Designing a nanobody against an archaeal DUF1805 protein

The target, a DUF1805 domain-containing protein from Archaea: MLIEQIPLENGCVLGLRFEMQKYPLLVIRAEKGFLMCGYLNISAAEALGDTAAKVKGVQNFEDMLKTTVVEVTKFAGELGIEIGMTGREAMEKMC

The starting nanobody: ELQLVESGGGLVQAGGSLTVSCAASGFTISDYYMGWSRQAPGKERELVAMITTNGATLYADTVEGRFTISRDNAKNTLYLQMNSLKPEDTAMYYCVALEGKAYKFSAESFDYWGQGTQVTVSG

Predicted structure:
């Protein structure tokens, strides 16, 4: 398991990496919410009332920040997070 | 009155290319999330491409690299360029629009649907 601080323009966020079999489970967490990889379920986050966004096809934190957000929860939408923006743009709005 | 009118469908051989168009009226397409959805006989509706108000594009895995969504804001017209067509791409293609924000890449996100244009890939 790897935990890494990642500096962004609007704050510092926390990256979590857990090695599965072929691909890592990846999460980047900020004060207001988190960005998930393809292993996690956005519908579960929605049901729990989380502020969350999802990217797919990522193997490291930099991939997550460069990759296009494909799903968001309602509360992430309230922060101005939209599908089609990068993971970095979404994480900046969660700081 | 919001209207979406698709055109450009037809019969094309596998491996071929086709562009479908959507003439929009009653609203400005750059203010809306726009997209293309398709439905083959006996199958559920599938969103294949969308373009956000800021111009970001997203595609279904089944068409990525082969299809390109674009818009011409001066003509208020949405396009879908389809290359390397396969028999599996045979479907009715619908222009779709959403006032507001989509939270998922899904046909269910879109409120406004055109009448559709048939694309048939033989082959």
């Amino acid at each position: 398991m790897l935990i890494e601080q990642i500096p962004l323009e609007n704050g510092c966020v926390l990256g979590l990496r857990f090695e599965m079999q072929k691909y890592p489970l990846l999460v980047i967490r900020a004060e207001k919410g988190f960005l998930m990889c393809g292993y996690l379920n956005i519908s579960a986050a929605e049901a729990l009332g989380d502020t969350a966004a999802k990217v797919k096809g990522v193997q490291n934190f930099e991939d997550m920040l460069k990759t296009t957000v494909v799903e968001v929860t309602k509360f992430a939408g309230e922060l101005g997070i939209e599908i089609g923006m990068t993971g970095r743009e979404a994480m900046e709005k969660m700081c | 009155e919001l209207q979406l009118v698709e055109s450009g469908g037809g019969l094309v051989q596998a491996g071929g290319s086709l562009t479908v168009s959507c003439a929009a009226s009653g609203f400005t397409i750059s203010d809306y999330y726009m997209g293309w959805s398709r439905q083959a006989p006996g199958k559920e509706r599938e969103l294949v491409a969308m373009i956000t108000t800021n111009g970001a594009t997203l595609y279904a895995d089944t068409v990525e690299g082969r299809f390109t969504i674009s818009r011409d804001n001066a003509k208020n017209t949405l396009y879908l360029q389809m290359n390397s067509l396969k028999p599996e791409d045979t479907a009715m293609y619908y222009c779709v629009a959403l006032e507001g924000k989509a939270y998922k890449f899904s046909a269910e996100s879109f409120d406004y649907w055109g009448q559709g244009t048939q694309v048939t890939v033989s082959g």

The site spans the target's V70–V72 strand, helical residues including I42, E46, K74 and G77, and the E82–M85 loop. Initially, the nanobody's CDR3 meets the strand and loop, with further contacts from CDR1 and CDR2. Numbering is sequential along each chain.

All structures, and all gains, losses or ties in binding, are computed rather than measured. Each trial modifies the best design so far, called the template.

What happens with Y33F in CDR1 and E99N, A102P and K104R in CDR3? Predicted affinity rises, and this becomes the template. Where K104 rested against target E71, R104 also reaches target I42, forms a salt bridge with E46 and hydrogen-bonds to the V72 backbone, plausibly through its broad guanidinium group. P102 sits closer against target I83, F33 gives up a hydrogen bond to target E82, and position 99 remains without steady contact. No single substitution can take the credit.

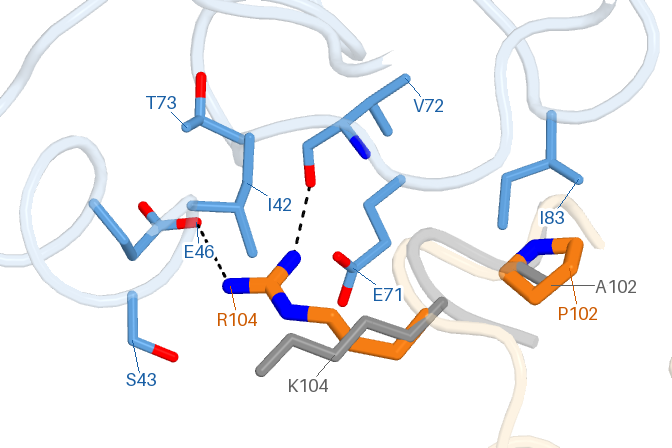
K104R and A102P, old side chains gray and new ones orange, with target residues including I42, E46, E71 and I83 in blue. Each close-up shows one of several predicted models, with close polar atoms joined by dashes; the description keeps to bonds found in a majority of the models.

How do M50F, T52L and L58T in CDR2 fare alongside R104K? Computed binding drops sharply, and the variant cannot be placed reliably. Losing L58's contacts with target T68, V70 and I83 could contribute, as could losing the arginine's network.

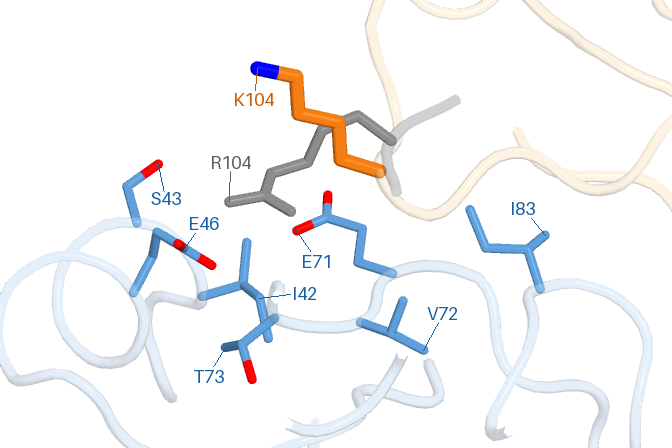
R104K beside target I42, E46, E71 and V72.

What does T52V do alone? It is predicted to be strongly deleterious. T52 only grazes target I83 and G84, and valine is similar in size, yet no dependable binding arrangement emerges. The contacts do not explain this.

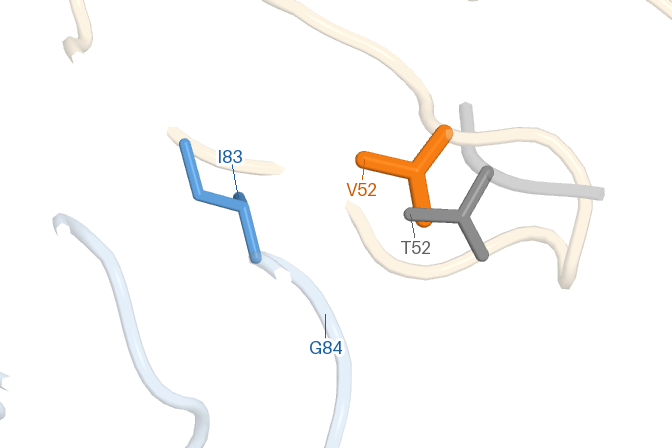
T52V beside target I83 and G84.

What about L98T in CDR3? Computed binding goes up, and T98 joins the template. Neither residue has a steady target contact, so any effect is presumably indirect, perhaps through the shape of CDR3.

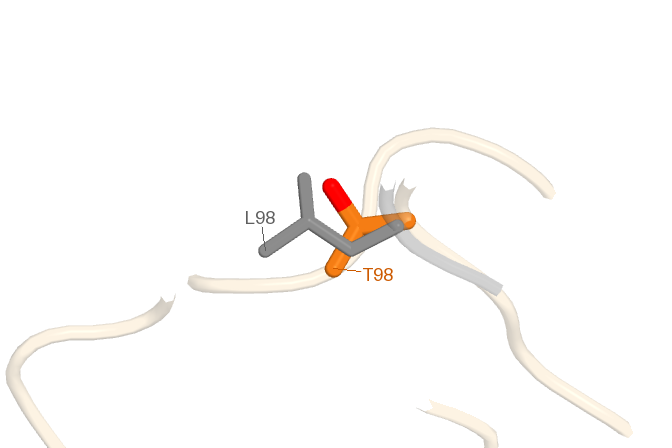
L98T, with no target residue near enough to draw.

How does T52V behave on this template? It is predicted to be roughly neutral and is not kept. With a methyl replacing the hydroxyl, V52 settles against target I83 and G84. Elsewhere, binder N54, D61 and Y103 gain contacts with target G84, K56 and G77 respectively, while A56 loses its contact with target G84 and R104 a salt bridge with target E71. These shifts may cancel. The contrast with the earlier attempt suggests that the surrounding sequence matters.

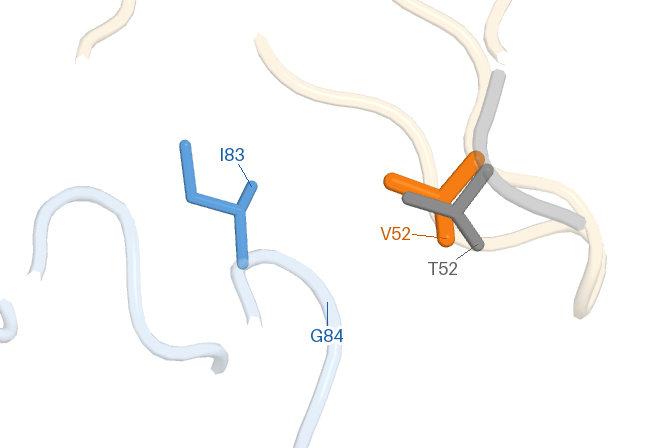
T52V with target I83 and G84.

Does G100R in CDR3 change anything? Predicted affinity stays about level, and the template keeps glycine. Neither residue engages the target steadily, so the added charge apparently finds no partner.

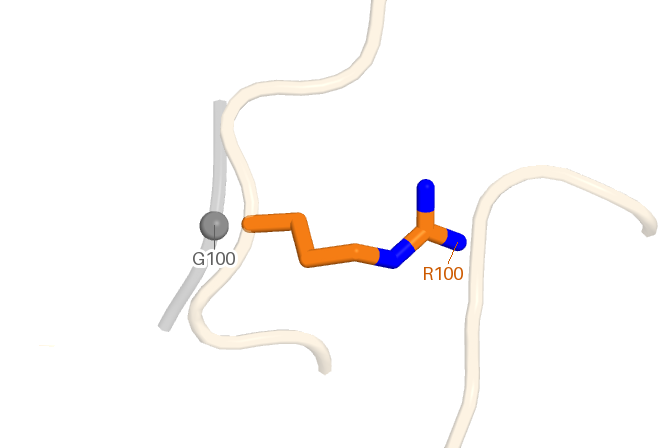
G100R, with no target residue close enough to show.

What follows from F33N, L58W and Y103M, one in each CDR? The variant is much less likely to bind, by the model, and has no trustworthy placement. In the template, L58 lies against target V70 and I83, and Y103 against target V72 and K74. Tryptophan may crowd the first patch and methionine may fit the second poorly, but neither effect can be separated from F33N.

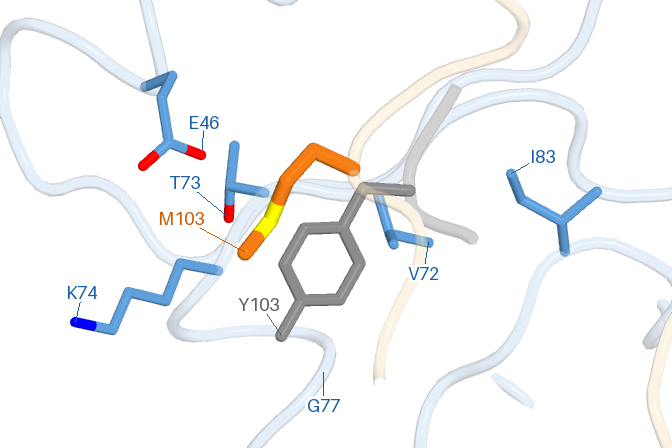
Y103M among target residues including V72, K74 and G77.

What if T52V comes with Y32F in CDR1 and S109W in CDR3? The combination is predicted to be beneficial, and all three are carried forward. V52 makes firmer nonpolar contact with target I83 than threonine did, and binder Y103 gains contact with target G77. Positions 32 and 109 have no steady target contact before or after. Since T52V alone was neutral on this template, they may help indirectly or act together with it.

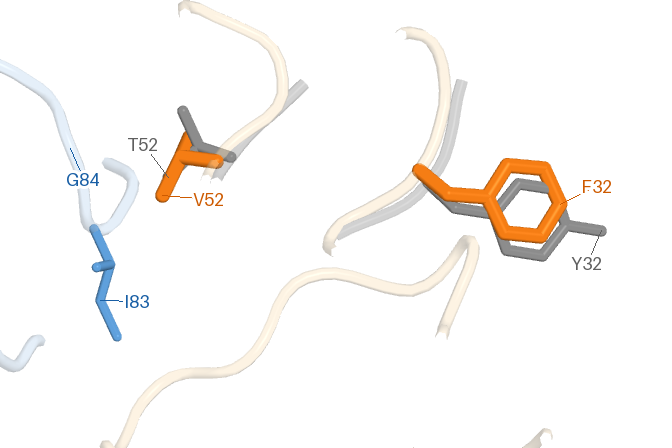
T52V and Y32F, shown with target I83 and G84.

How does CDR3 respond to K101R, P102G and R104A? Predicted affinity falls steeply, with no reliable complex. Arginine could in principle preserve K101's salt bridge with target E82, but alanine cannot replace R104's bridges to target E46 and E71. Glycine may also loosen the loop.

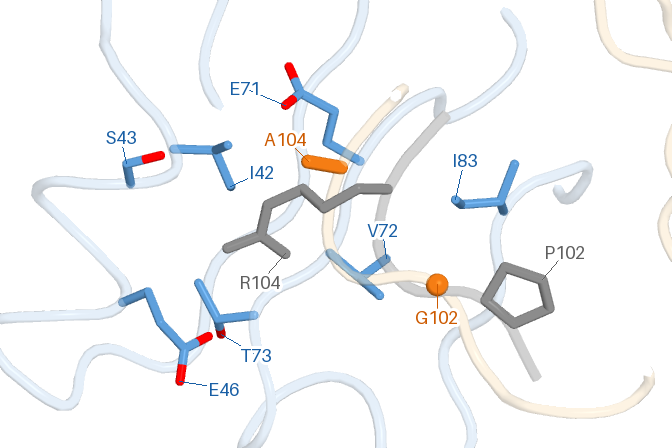
R104A and P102G near target I42, E46, E71 and I83.

What is the effect of Y103W in CDR3? Computed binding goes far down, leaving the nanobody's position uncertain. Y103 shares a backbone hydrogen bond with target V72 and nestles against V72, K74 and G77. The larger indole may not fit there without disturbing that pairing.

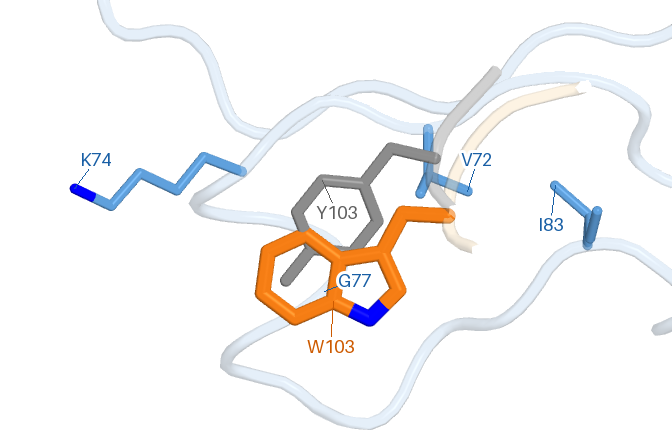
Y103W beside target V72, K74, G77 and I83.

And F105V, further along CDR3? The model finds it much less likely to bind. Both side chains merely brush target V70 and I83, but the neighbours suffer: Y103 loses contact with target G77, and R104 loses target I42 and its hydrogen bond to the V72 backbone. The phenyl ring probably supports the loop's shape.

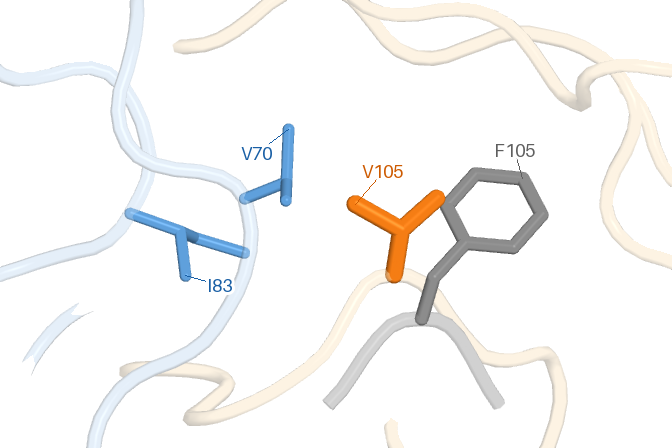
F105V with target V70 and I83.

What comes of P102I? Predicted affinity drops heavily, and no convincing complex forms. Proline touches target I83 only lightly in this template, so its value may lie in restraining the CDR3 backbone, which isoleucine does less well.

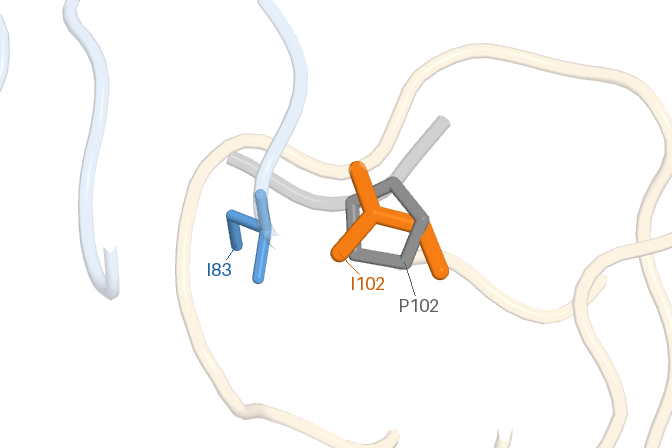
P102I next to target I83.

Where do A56N and L58Y in CDR2, together with R104N, lead? They are predicted to be highly deleterious, with no dependable placement. Larger, more polar residues replace A56, which sits against target G84, and L58, which meets target V70 and I83. Asparagine at 104 also lacks arginine's reach and charge. Any of these could contribute.

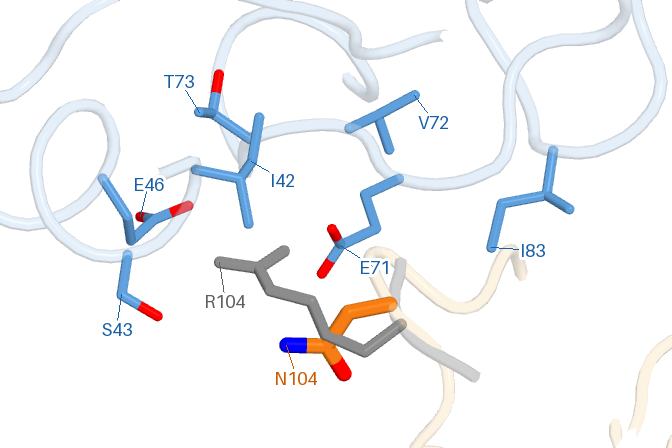
R104N with target I42, E46, E71 and V72.

What does P102G do by itself? Computed binding declines steeply, and the variant cannot be positioned with confidence. Little direct contact with target I83 is at stake. With both a larger and a smaller replacement faring badly, proline's rigidity looks the likelier explanation.

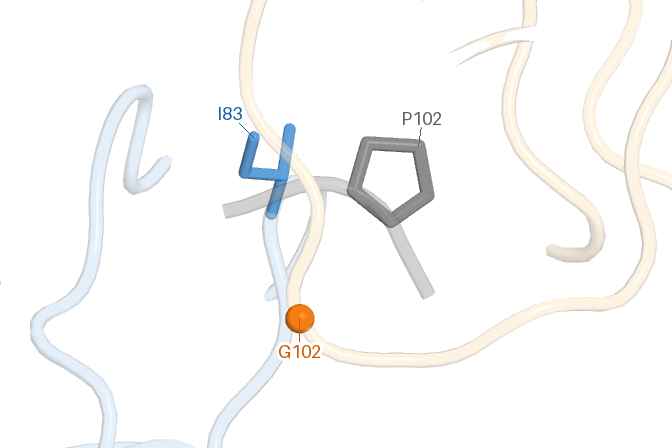
P102G near target I83, with the variant laid onto the earlier design's pose.

How does R104G fare? Predicted affinity falls a long way. Glycine only skims target V70, E71 and I83. The salt bridges to target E46 and E71, the contact with I42 and the hydrogen bond to V72 all disappear. This trial isolates the arginine's importance, though glycine's flexibility may add to the loss.

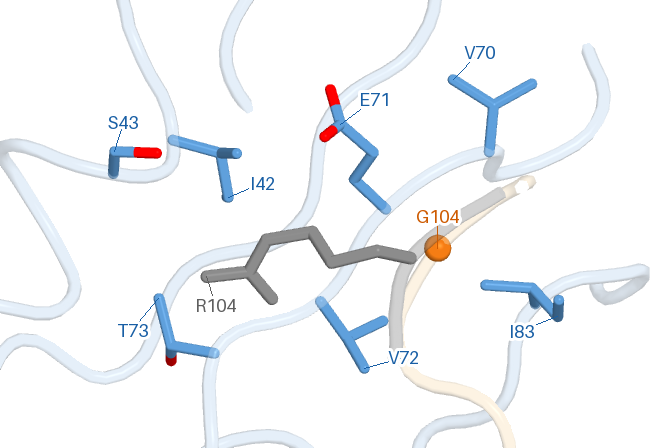
R104G near target I42, V70, E71, V72 and I83.

What if F33Y, N99E, P102A and R104K restore their starting residues? The design becomes far less likely to bind, by the model. Y33 regains its hydrogen bond to target E82, but K104 keeps only a contact with target E71. Binder V52, L58 and K101 also lose close contact with target I83, V70 and E82 respectively. Positive charge alone may be insufficient at 104, although the other reversions could share the blame.

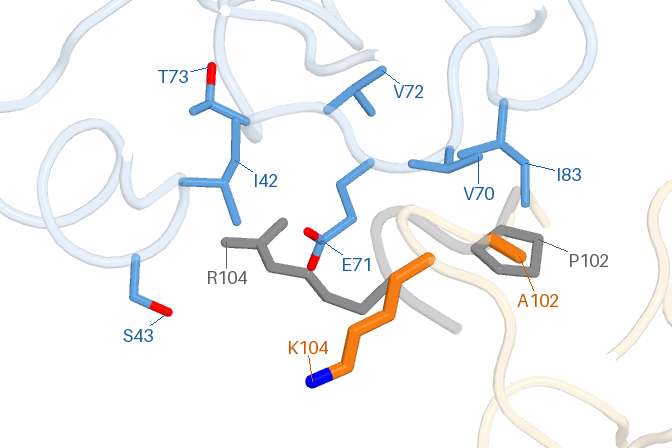
R104K and P102A with target I42, E71, V72 and I83.

What does Y103K bring? It is predicted to be strongly deleterious. Lysine retains the backbone hydrogen bond and contact with target V72, but no longer lies against target K74 or G77. Binder V52 loses its hold on target I83, and R104 loses target I42 and E46. A flexible, positive side chain near target K74 seems a poor replacement for a flat ring.

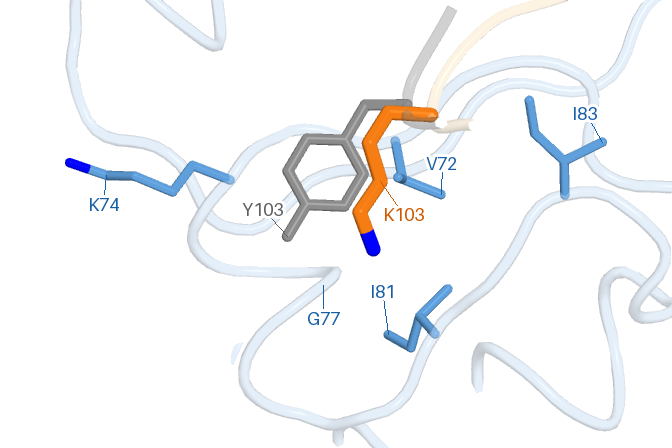
Y103K beside target V72, K74, G77, I81 and I83.

The best design overall comes from the eighth trial and carries Y32F, Y33F, T52V, L98T, E99N, A102P, K104R and S109W. Its predicted binding is far better than the starting nanobody's, with moderate confidence in the modelled interface.

Its sequence: ELQLVESGGGLVQAGGSLTVSCAASGFTISDFFMGWSRQAPGKERELVAMIVTNGATLYADTVEGRFTISRDNAKNTLYLQMNSLKPEDTAMYYCVATNGKPYRFSAEWFDYWGQGTQVTVSG

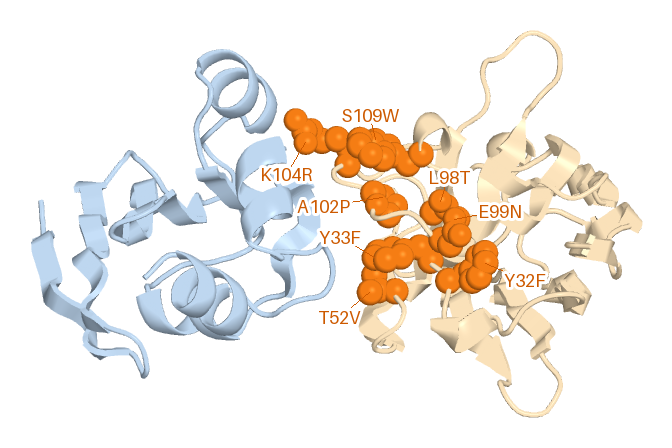
The whole final complex, with the target pale blue, the binder pale orange and side chains that differ from the start as orange spheres.

What does this target want from a binder? The predictions favor an interface carried by CDR3 positions 101 to 104. K101 supplies a positive charge for target E82, and P102 probably stiffens the loop. Y103 pairs with the target's V72 backbone and lies against K74 and G77. R104 combines the length, charge and hydrogen bonding to engage target I42, E46, E71 and V72. F105 and T98 appear to help indirectly.

In CDR2, the favored design places modest nonpolar side chains at 52, 56 and 58 over target V70, I83 and G84, while N54 hydrogen-bonds to the G84 backbone. The evidence here is softer, since valine at 52 depends on context and positions 56 and 58 change only in combinations. The predictions argue most directly against replacing P102 with glycine or isoleucine, exchanging Y103 for tryptophan or lysine, stripping away the R104 side chain, or shrinking F105 to valine.